# A nanobody against Rhizobium YgiN, swap by swap

How does a small protein grip a surface that is part grease and part charge? That was the problem posed by this site on the quinol monooxygenase YgiN from Rhizobium, where a helix, a loop and a strand set leucine, proline and valine among lysines and acidic side chains. Covering the nonpolar groups could pay, but stripping water from a charge without offering it a partner would cost.

The target, possibly one domain of the full protein: MATNNNETAALAPTTYFIKFKVKPGKNADFEKAIGEVMDGVREKETGNVYCDLLRFPEDHQTYAIVERFKDVEASAIHAEGEHIETFKAAILKNDLLDGPPEVQDLAFIRSK

The starting binder, a 112-residue nanobody: EVQLVESGGGLVQAGGSLRLSCVASGITSDDNWMAWYRQPPGNERDWVATIKDDETNYADSVKGRFTVSRDNAKNTLYLQMNSLEPEDTATYYCWDWDSRIWGQGTLVTVSS

Structure prediction before any mutation:
Amino acid sequence: MATNNNETAALAPTTYFIKFKVKPGKNADFEKAIGEVMDGVREKETGNVYCDLLRFPEDHQTYAIVERFKDVEASAIHAEGEHIETFKAAILKNDLLDGPPEVQDLAFIRSK
Amino acid sequence: EVQLVESGGGLVQAGGSLRLSCVASGITSDDNWMAWYRQPPGNERDWVATIKDDETNYADSVKGRFTVSRDNAKNTLYLQMNSLEPEDTATYYCWDWDSRIWGQGTLVTVSS
């Protein structure tokens, strides 16, 4: 088990897998809120390579985003974006999630 | 480099109170989103409470008993736990959204 909460060495990641646990009855509100993030990415973030919203077929309350950025600068621009701050506020104000998103950093290996 | 250090755990009788602290060091002086999680023995990590700016949110199992707060001048997150129950026994972790770092945890044991 990887138990070290502070990694000793890390390259700045450019690919993410993010899980969201959505509270019962909040799916439509969540999809609207995250859709506005994705619209912001499409309109403002030329450094985004892809950003896909997915839902687990056997657990309709669990969603995922898979996203990749061209480089660490693009990733940082995304993290600092106004649409992200608006989303964070909407999640809490409207009580959409059962806890914060669970984020995993991934190394990009290959695409077609 | 970011570190999160939890403290304040210990052994307490049911009905008692504890206050946990999480000191953030190394950065993140204006972190907007932090959370408490707990991991009961032999179980998955469960969300407990979230704070972003002045907004807080709680898992149903702790509403009314636990209070999350933050002192930004000290980069410290607090969890006040009242009316503790044996089911609250767990290792408690703090988590920071921007750095995505976990602390090492502090053990809370509630005896009946």

None of these binders was made or tested, so every structure and binding effect here is a prediction. Residues are numbered sequentially along each chain, not by an antibody scheme.

At the outset, the binder's CDR1 and CDR2 loops met the target's helix around K88 and L92. Its framework lay over the loop carrying target P100, and CDR3 reached from the helix to the strand at target V103 and D105. At each step, a script made one or two swaps in the best design so far, which we will call the template.

## 1. W95V+R100E

We began in CDR3, where binder W95 rested on target P100, and binder R100 lay against target V103 while forming a salt bridge with D105. Bearing W95V+R100E, the binder was predicted to bind with about unchanged strength, so the template stayed.

The pose, however, was different. V95 still met target P100, while E100 touched target P100 and V103 and hydrogen-bonded to the V103 backbone. This arrangement may have made up for the lost salt bridge.

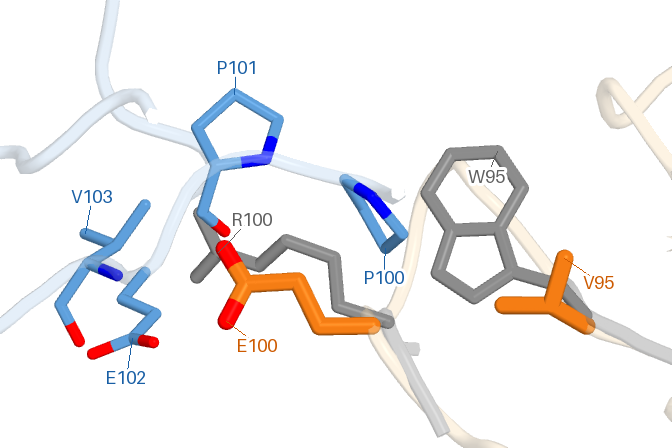
W95V+R100E near target P100, P101, E102 and V103, with the old binder laid onto the new pose, old side chains gray, new ones orange and target residues blue. Throughout, dashed lines are the polar contacts of just the one model drawn; the text counts only contacts that most of the models share.

## 2. E55R

In CDR2, binder E55 only grazed target L92 and K93. Introduced into this binder, E55R was a predicted setback, and it was dropped. The variant could not be placed reliably on the target. Plausibly, a positive charge was unwelcome beside target K93.

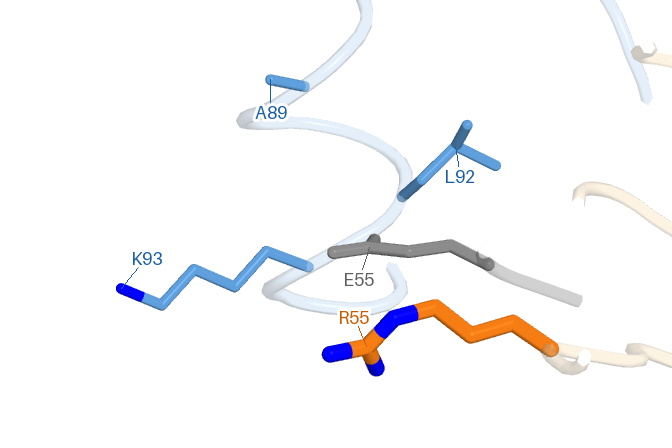
E55R with target A89, L92 and K93.

## 3. Y58F+I101K

Binder Y58 brushed target K23, and binder I101 had no lasting partner. We tried Y58F+I101K; modelled binding held roughly steady, and the template stood. Neither new residue kept up a contact, and binder K52 slipped off target L92. Both side chains seemed peripheral.

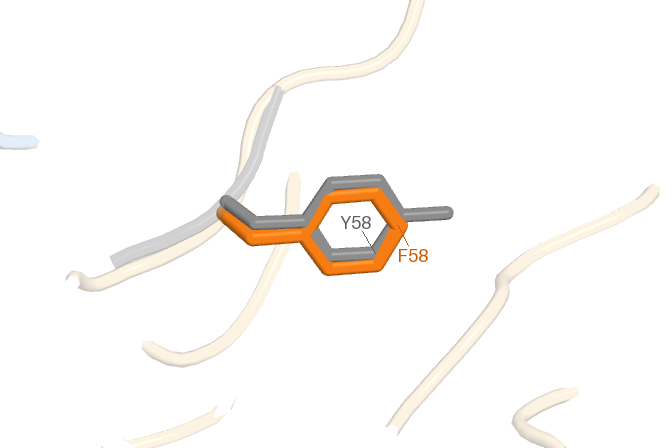
Y58F, with no target residue close enough to be drawn.

## 4. N57R

Binder N57, in CDR2, made a hydrogen bond to target D95. The N57R variant, built from the template, was predicted to be the weaker binder and was set aside. No dependable pose emerged. An arginine might have paired with that aspartate, but perhaps it was too long for the space.

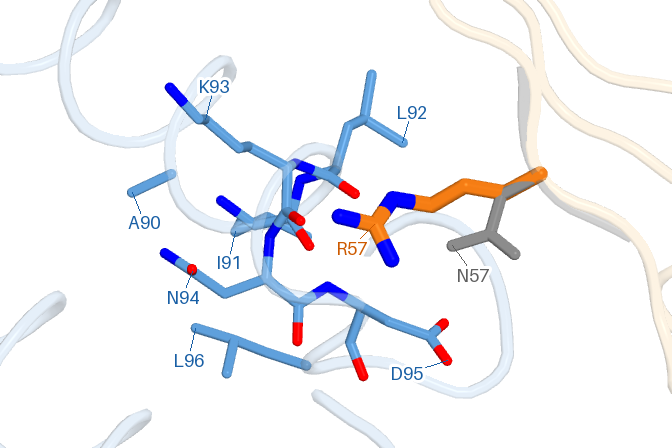
N57R laid onto the earlier design's pose, beside target A90 through L96.

## 5. N32G+R100E

Binder N32, in CDR1, had no regular contact, while R100 bridged to target D105. Bearing N32G+R100E, the binder was expected to bind less strongly, and we kept the template. Its placement became uncertain. Glycine may have loosened CDR1, or glutamate may have repelled target D105, although step 1 had tolerated that swap in another pose.

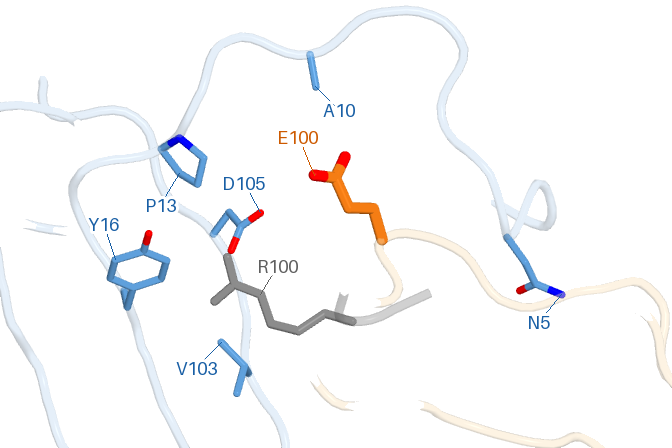
R100E laid onto the earlier design's pose, with target P13, Y16, V103 and D105 among its neighbors.

## 6. E55D+R100F

Here binder E55 lightly touched target L92 and K93, and binder R100 met target V103 and D105. Together, E55D+R100F were a computed setback and went no further. With no trustworthy pose to inspect, we could only suspect the missing salt bridge; the shorter acid at 55 may also have contributed.

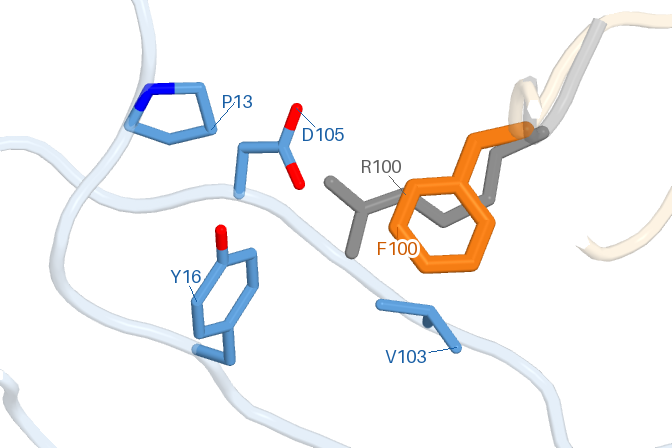
R100F laid onto the earlier design's pose, near target P13, Y16, V103 and D105.

## 7. N57D+I101Y

This step paired binder N57, hydrogen-bonded to target D95, with the unengaged I101. We tried N57D+I101Y; binding dropped in the model, and the template remained. The complex was poorly defined. Aspartate facing aspartate offered a likely reason, though the tyrosine could not be cleared.

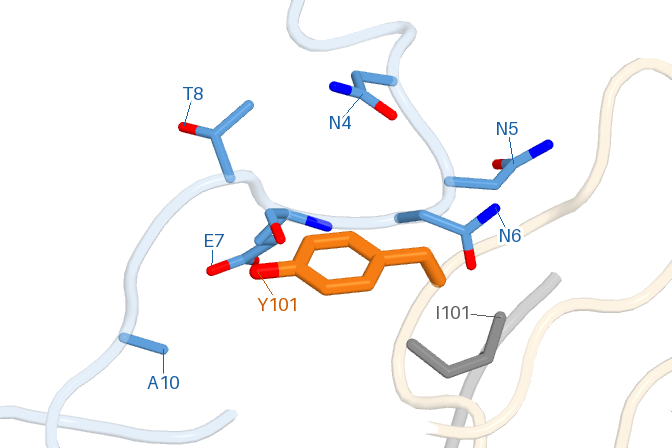
I101Y laid onto the earlier design's pose, near target N4 through T8 and A10.

## 8. R100I

Now binder R100, the partner of target V103 and D105, was changed alone. The R100I variant was predicted to be weaker than the template and was discarded. It had no convincing pose. Isoleucine could suit a valine but offered an aspartate nothing, suggesting that the salt bridge mattered in the original arrangement.

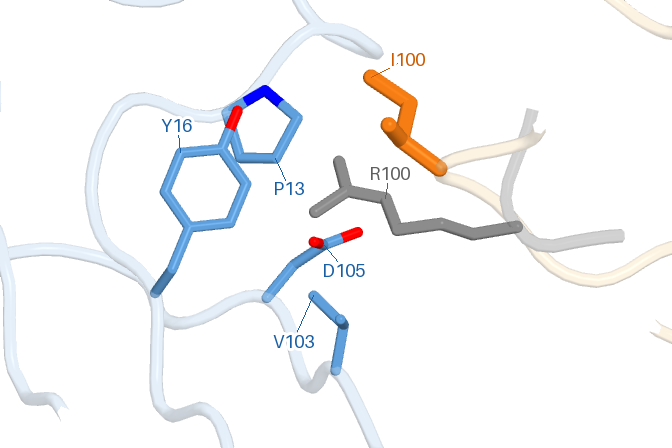
R100I with target P13, Y16, V103 and D105.

## 9. W97K

Binder W97, in CDR3, lay against target K88 and P101. Bearing W97K, the binder was predicted to bind far less strongly, so the tryptophan stayed. The model found no reliable placement. The swap removed a broad ring, but it also put a positive charge near target K88, which may have been the greater problem.

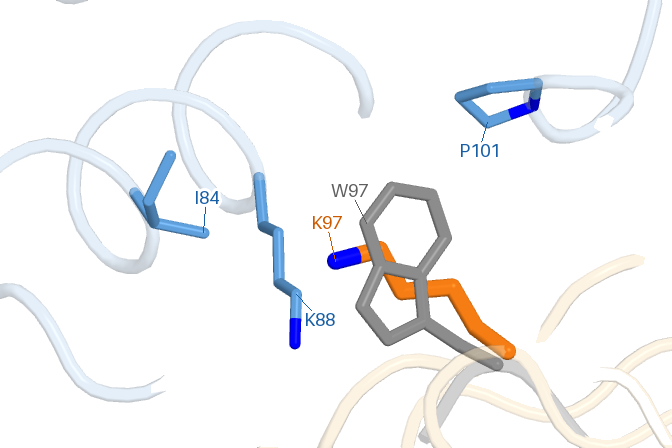
W97K laid onto the earlier design's pose, with target I84, K88 and P101.

## 10. W95F+W97E

Binder W95 covered target P100, and W97 covered target K88 and P101. Introduced together, W95F+W97E were a large predicted setback and were rejected. Again the pose was unresolved. Since position 95 had accepted valine in step 1, suspicion fell on placing a charge against target P101, though the pair could not prove it.

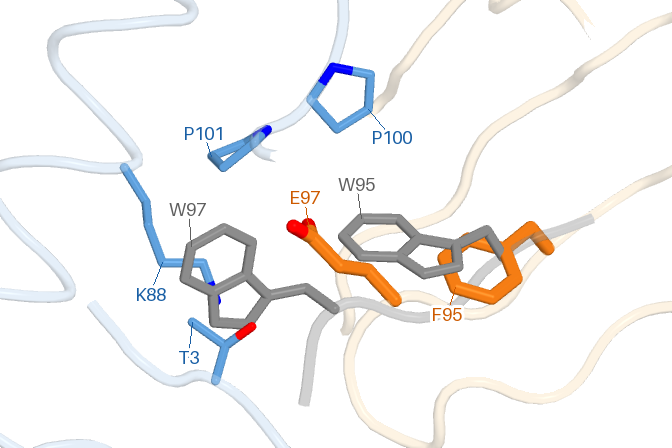
W95F+W97E with target T3, K88, P100 and P101.

## 11. W33R+D98Y

In CDR1, binder W33 spanned target K88, I91, P100 and P101, while binder D98 formed a salt bridge with K88. We tried W33R+D98Y; modelled binding fell sharply, leaving the template in place. No credible pose remained. Target K88 would have lost an acidic partner and gained a positive neighbor, and either could have hurt.

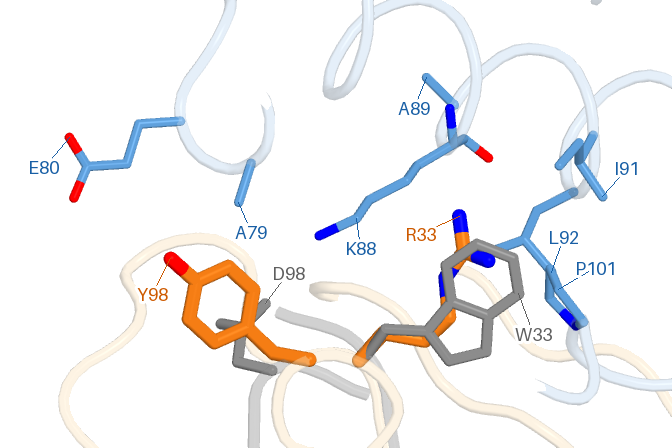
W33R+D98Y laid onto the earlier design's pose, with target K88, I91, L92 and P101 among the residues drawn.

## 12. K52F

Binder K52, in CDR2, made a salt bridge with target E85 and leaned on K88 and L92. The K52F variant was predicted to be the stronger binder, and it became the template.

F52 settled against target K88 and A89. Binder W33 gained a hydrogen bond to the K88 backbone, and binder W97 took over its contact with target I91. Why would giving up a salt bridge help? Exposed ion pairs often earn little, and a ring probably suited the alanine and the hydrocarbon stem of target K88 better than another positive charge did.

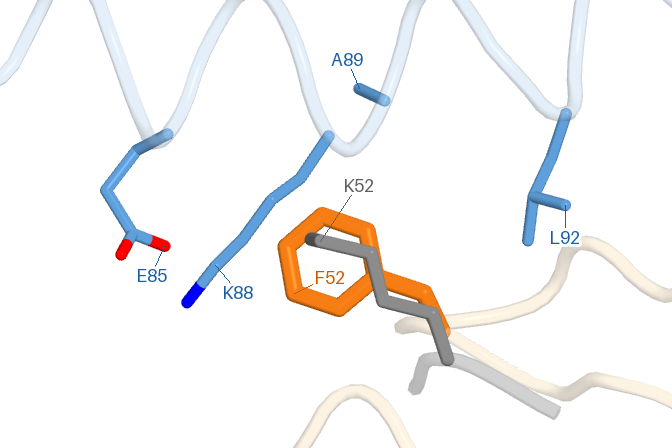
K52F with target E85, K88, A89 and L92.

## 13. T56S

Binder T56 had no persistent contact with the target. Bearing T56S, the binder was predicted to bind more strongly, and we carried the swap forward.

S56 merely skimmed target L92, but binder N57 gained a hydrogen bond to the backbone of target L97. Binder W33 gained contact with target I91 and P101, while W97 let go of target K88 and I91. Removing a methyl group may have let CDR2 seat differently.

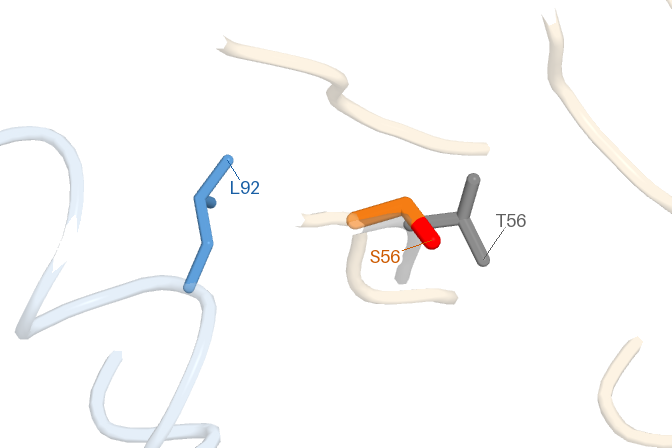
T56S beside target L92.

## 14. W33A+W97Q

By now binder W33 covered target K88, I91, L92 and P101, and binder W97 touched target P101 and V103. Introduced into this binder, W33A+W97Q was a predicted improvement, and both swaps entered the template.

A33 only grazed target K88, and Q97 brushed target K88, P100 and P101. Elsewhere, the backbone of binder D31 hydrogen-bonded to target K88, and binder R100 to the backbone of target V103. Shedding bulk perhaps allowed a closer fit, though neither swap could be credited alone. Unlike the earlier replacements at these positions, both were uncharged.

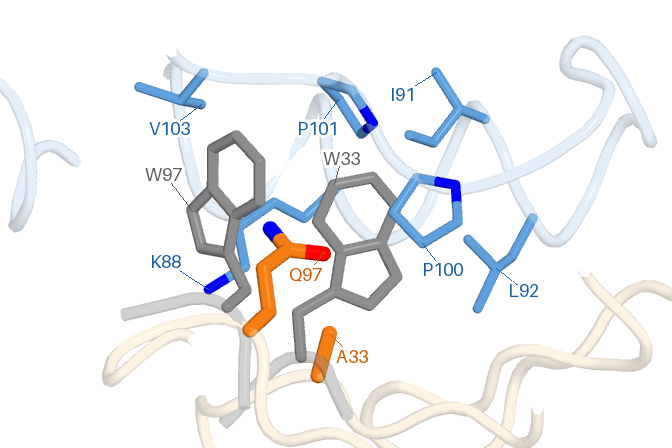
W33A+W97Q with target K88, I91, L92, P100, P101 and V103.

## 15. N57T

Binder N57 now lay against target L92 and D95, hydrogen-bonding to D95 and the L97 backbone. We tried N57T; computed binding dropped steeply, and the asparagine was retained. T57 kept only the contact with target L92, which binder F52 now touched too. The lost hydrogen bonds were one possible cause, and threonine's branched shape was another.

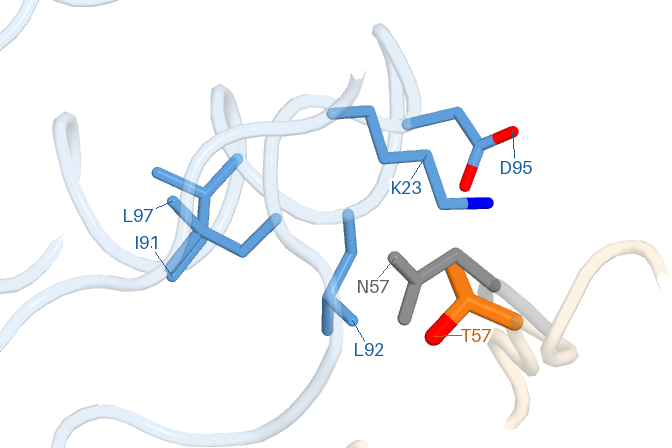
N57T with target K23, I91, L92, D95 and L97.

## 16. N57S

We returned to binder N57, with the same bonds to target D95 and L97. The N57S variant was predicted to be neither clearly stronger nor weaker, so the template stood.

Like threonine, serine touched only target L92. The missing hydrogen bonds therefore could not explain step 15 by themselves. Threonine's extra methyl group may have fitted badly, although the contacts did not show how.

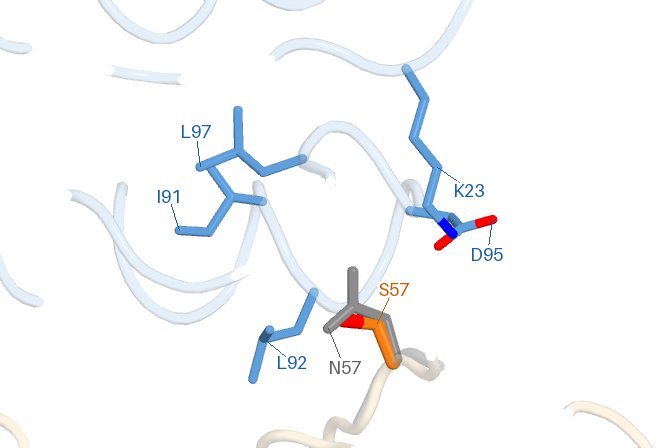
N57S with target K23, I91, L92, D95 and L97.

## 17. A33V+E55Y

Binder A33 just reached target K88, while binder E55 had come to rest on target L92 and K93. Bearing A33V+E55Y, the binder was expected to bind more strongly, and it became the template.

V33 sat against target K88, and Y55 spread across target A89, L92 and K93. The hydrogen bonds gained in step 14 disappeared. Better coverage of the helix's nonpolar surface probably outweighed them, though the two swaps' shares were unknown.

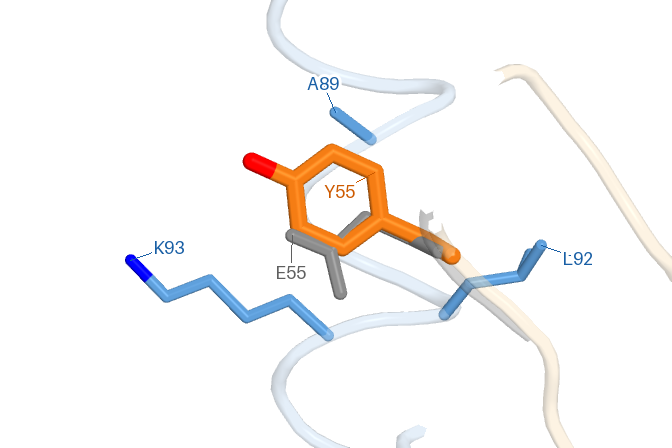
E55Y with target A89, L92 and K93.

## 18. T50N

Binder T50, in CDR2, nestled against target L92. Introduced into this binder, T50N was a major predicted setback and was not kept.

N50 made only glancing contact with target L92 and P100. Binder F52 and Y55 both left target A89, and binder N57 no longer pressed against target D95. F52 reached target L92, and hydrogen bonds appeared from binder N57 to the L92 backbone and from the binder's D31 backbone to target K88, evidently without compensating. A polar amide was probably a poor neighbor for leucine and unsettled the loop.

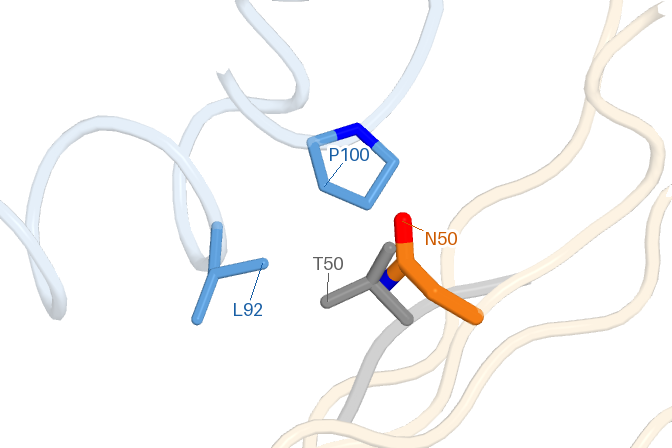
T50N with target L92 and P100.

## What this target wants from a binder

The best design came from step 17 and carried W33V+K52F+E55Y+T56S+W97Q. It was predicted to bind far better than the starting nanobody, with a confidently modelled interface.

The final sequence: EVQLVESGGGLVQAGGSLRLSCVASGITSDDNVMAWYRQPPGNERDWVATIFDDYSNYADSVKGRFTVSRDNAKNTLYLQMNSLEPEDTATYYCWDQDSRIWGQGTLVTVSS

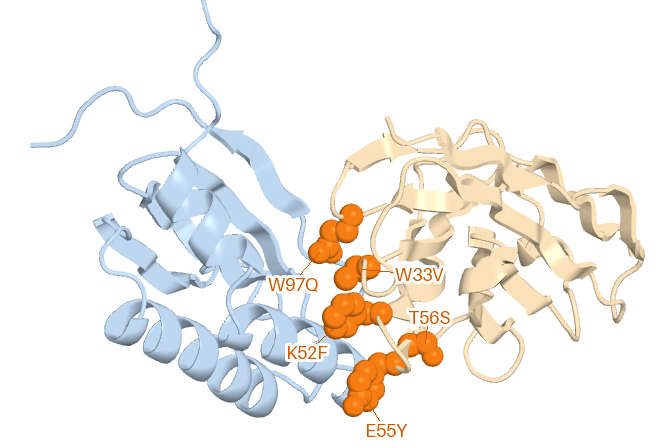
The final complex, with the target pale blue, the binder pale orange and side chains that differ from the start as orange spheres.

The predictions favored nonpolar cover for the target's helix at K88, A89, L92 and K93. On the binder, that meant aromatic rings at 52 and 55, a modest nonpolar side chain at 33, and threonine at 50. They also favored serine at 56, a compact, unbranched-at-the-base asparagine or serine at 57 facing target D95, and an uncharged residue at 97.

Along the target's loop, binder W47 covered D98 through P100 and W95 met P100, while binder R100 held target V103 and D105. Framework D60 and K63 paired with target K23 and D95 respectively, though each also sat near a like charge and neither was varied.

The predictions argued against arginine at binder 55 or 57, lysine at 97, threonine at 57, asparagine at 50 and isoleucine at 100. Charges at 33, and acids at 57 or 97, were suspect but were seen only in paired swaps. Overall, the modelled binding favored a snug, largely uncharged fit against the helix, with salt bridges toward the edges of the site.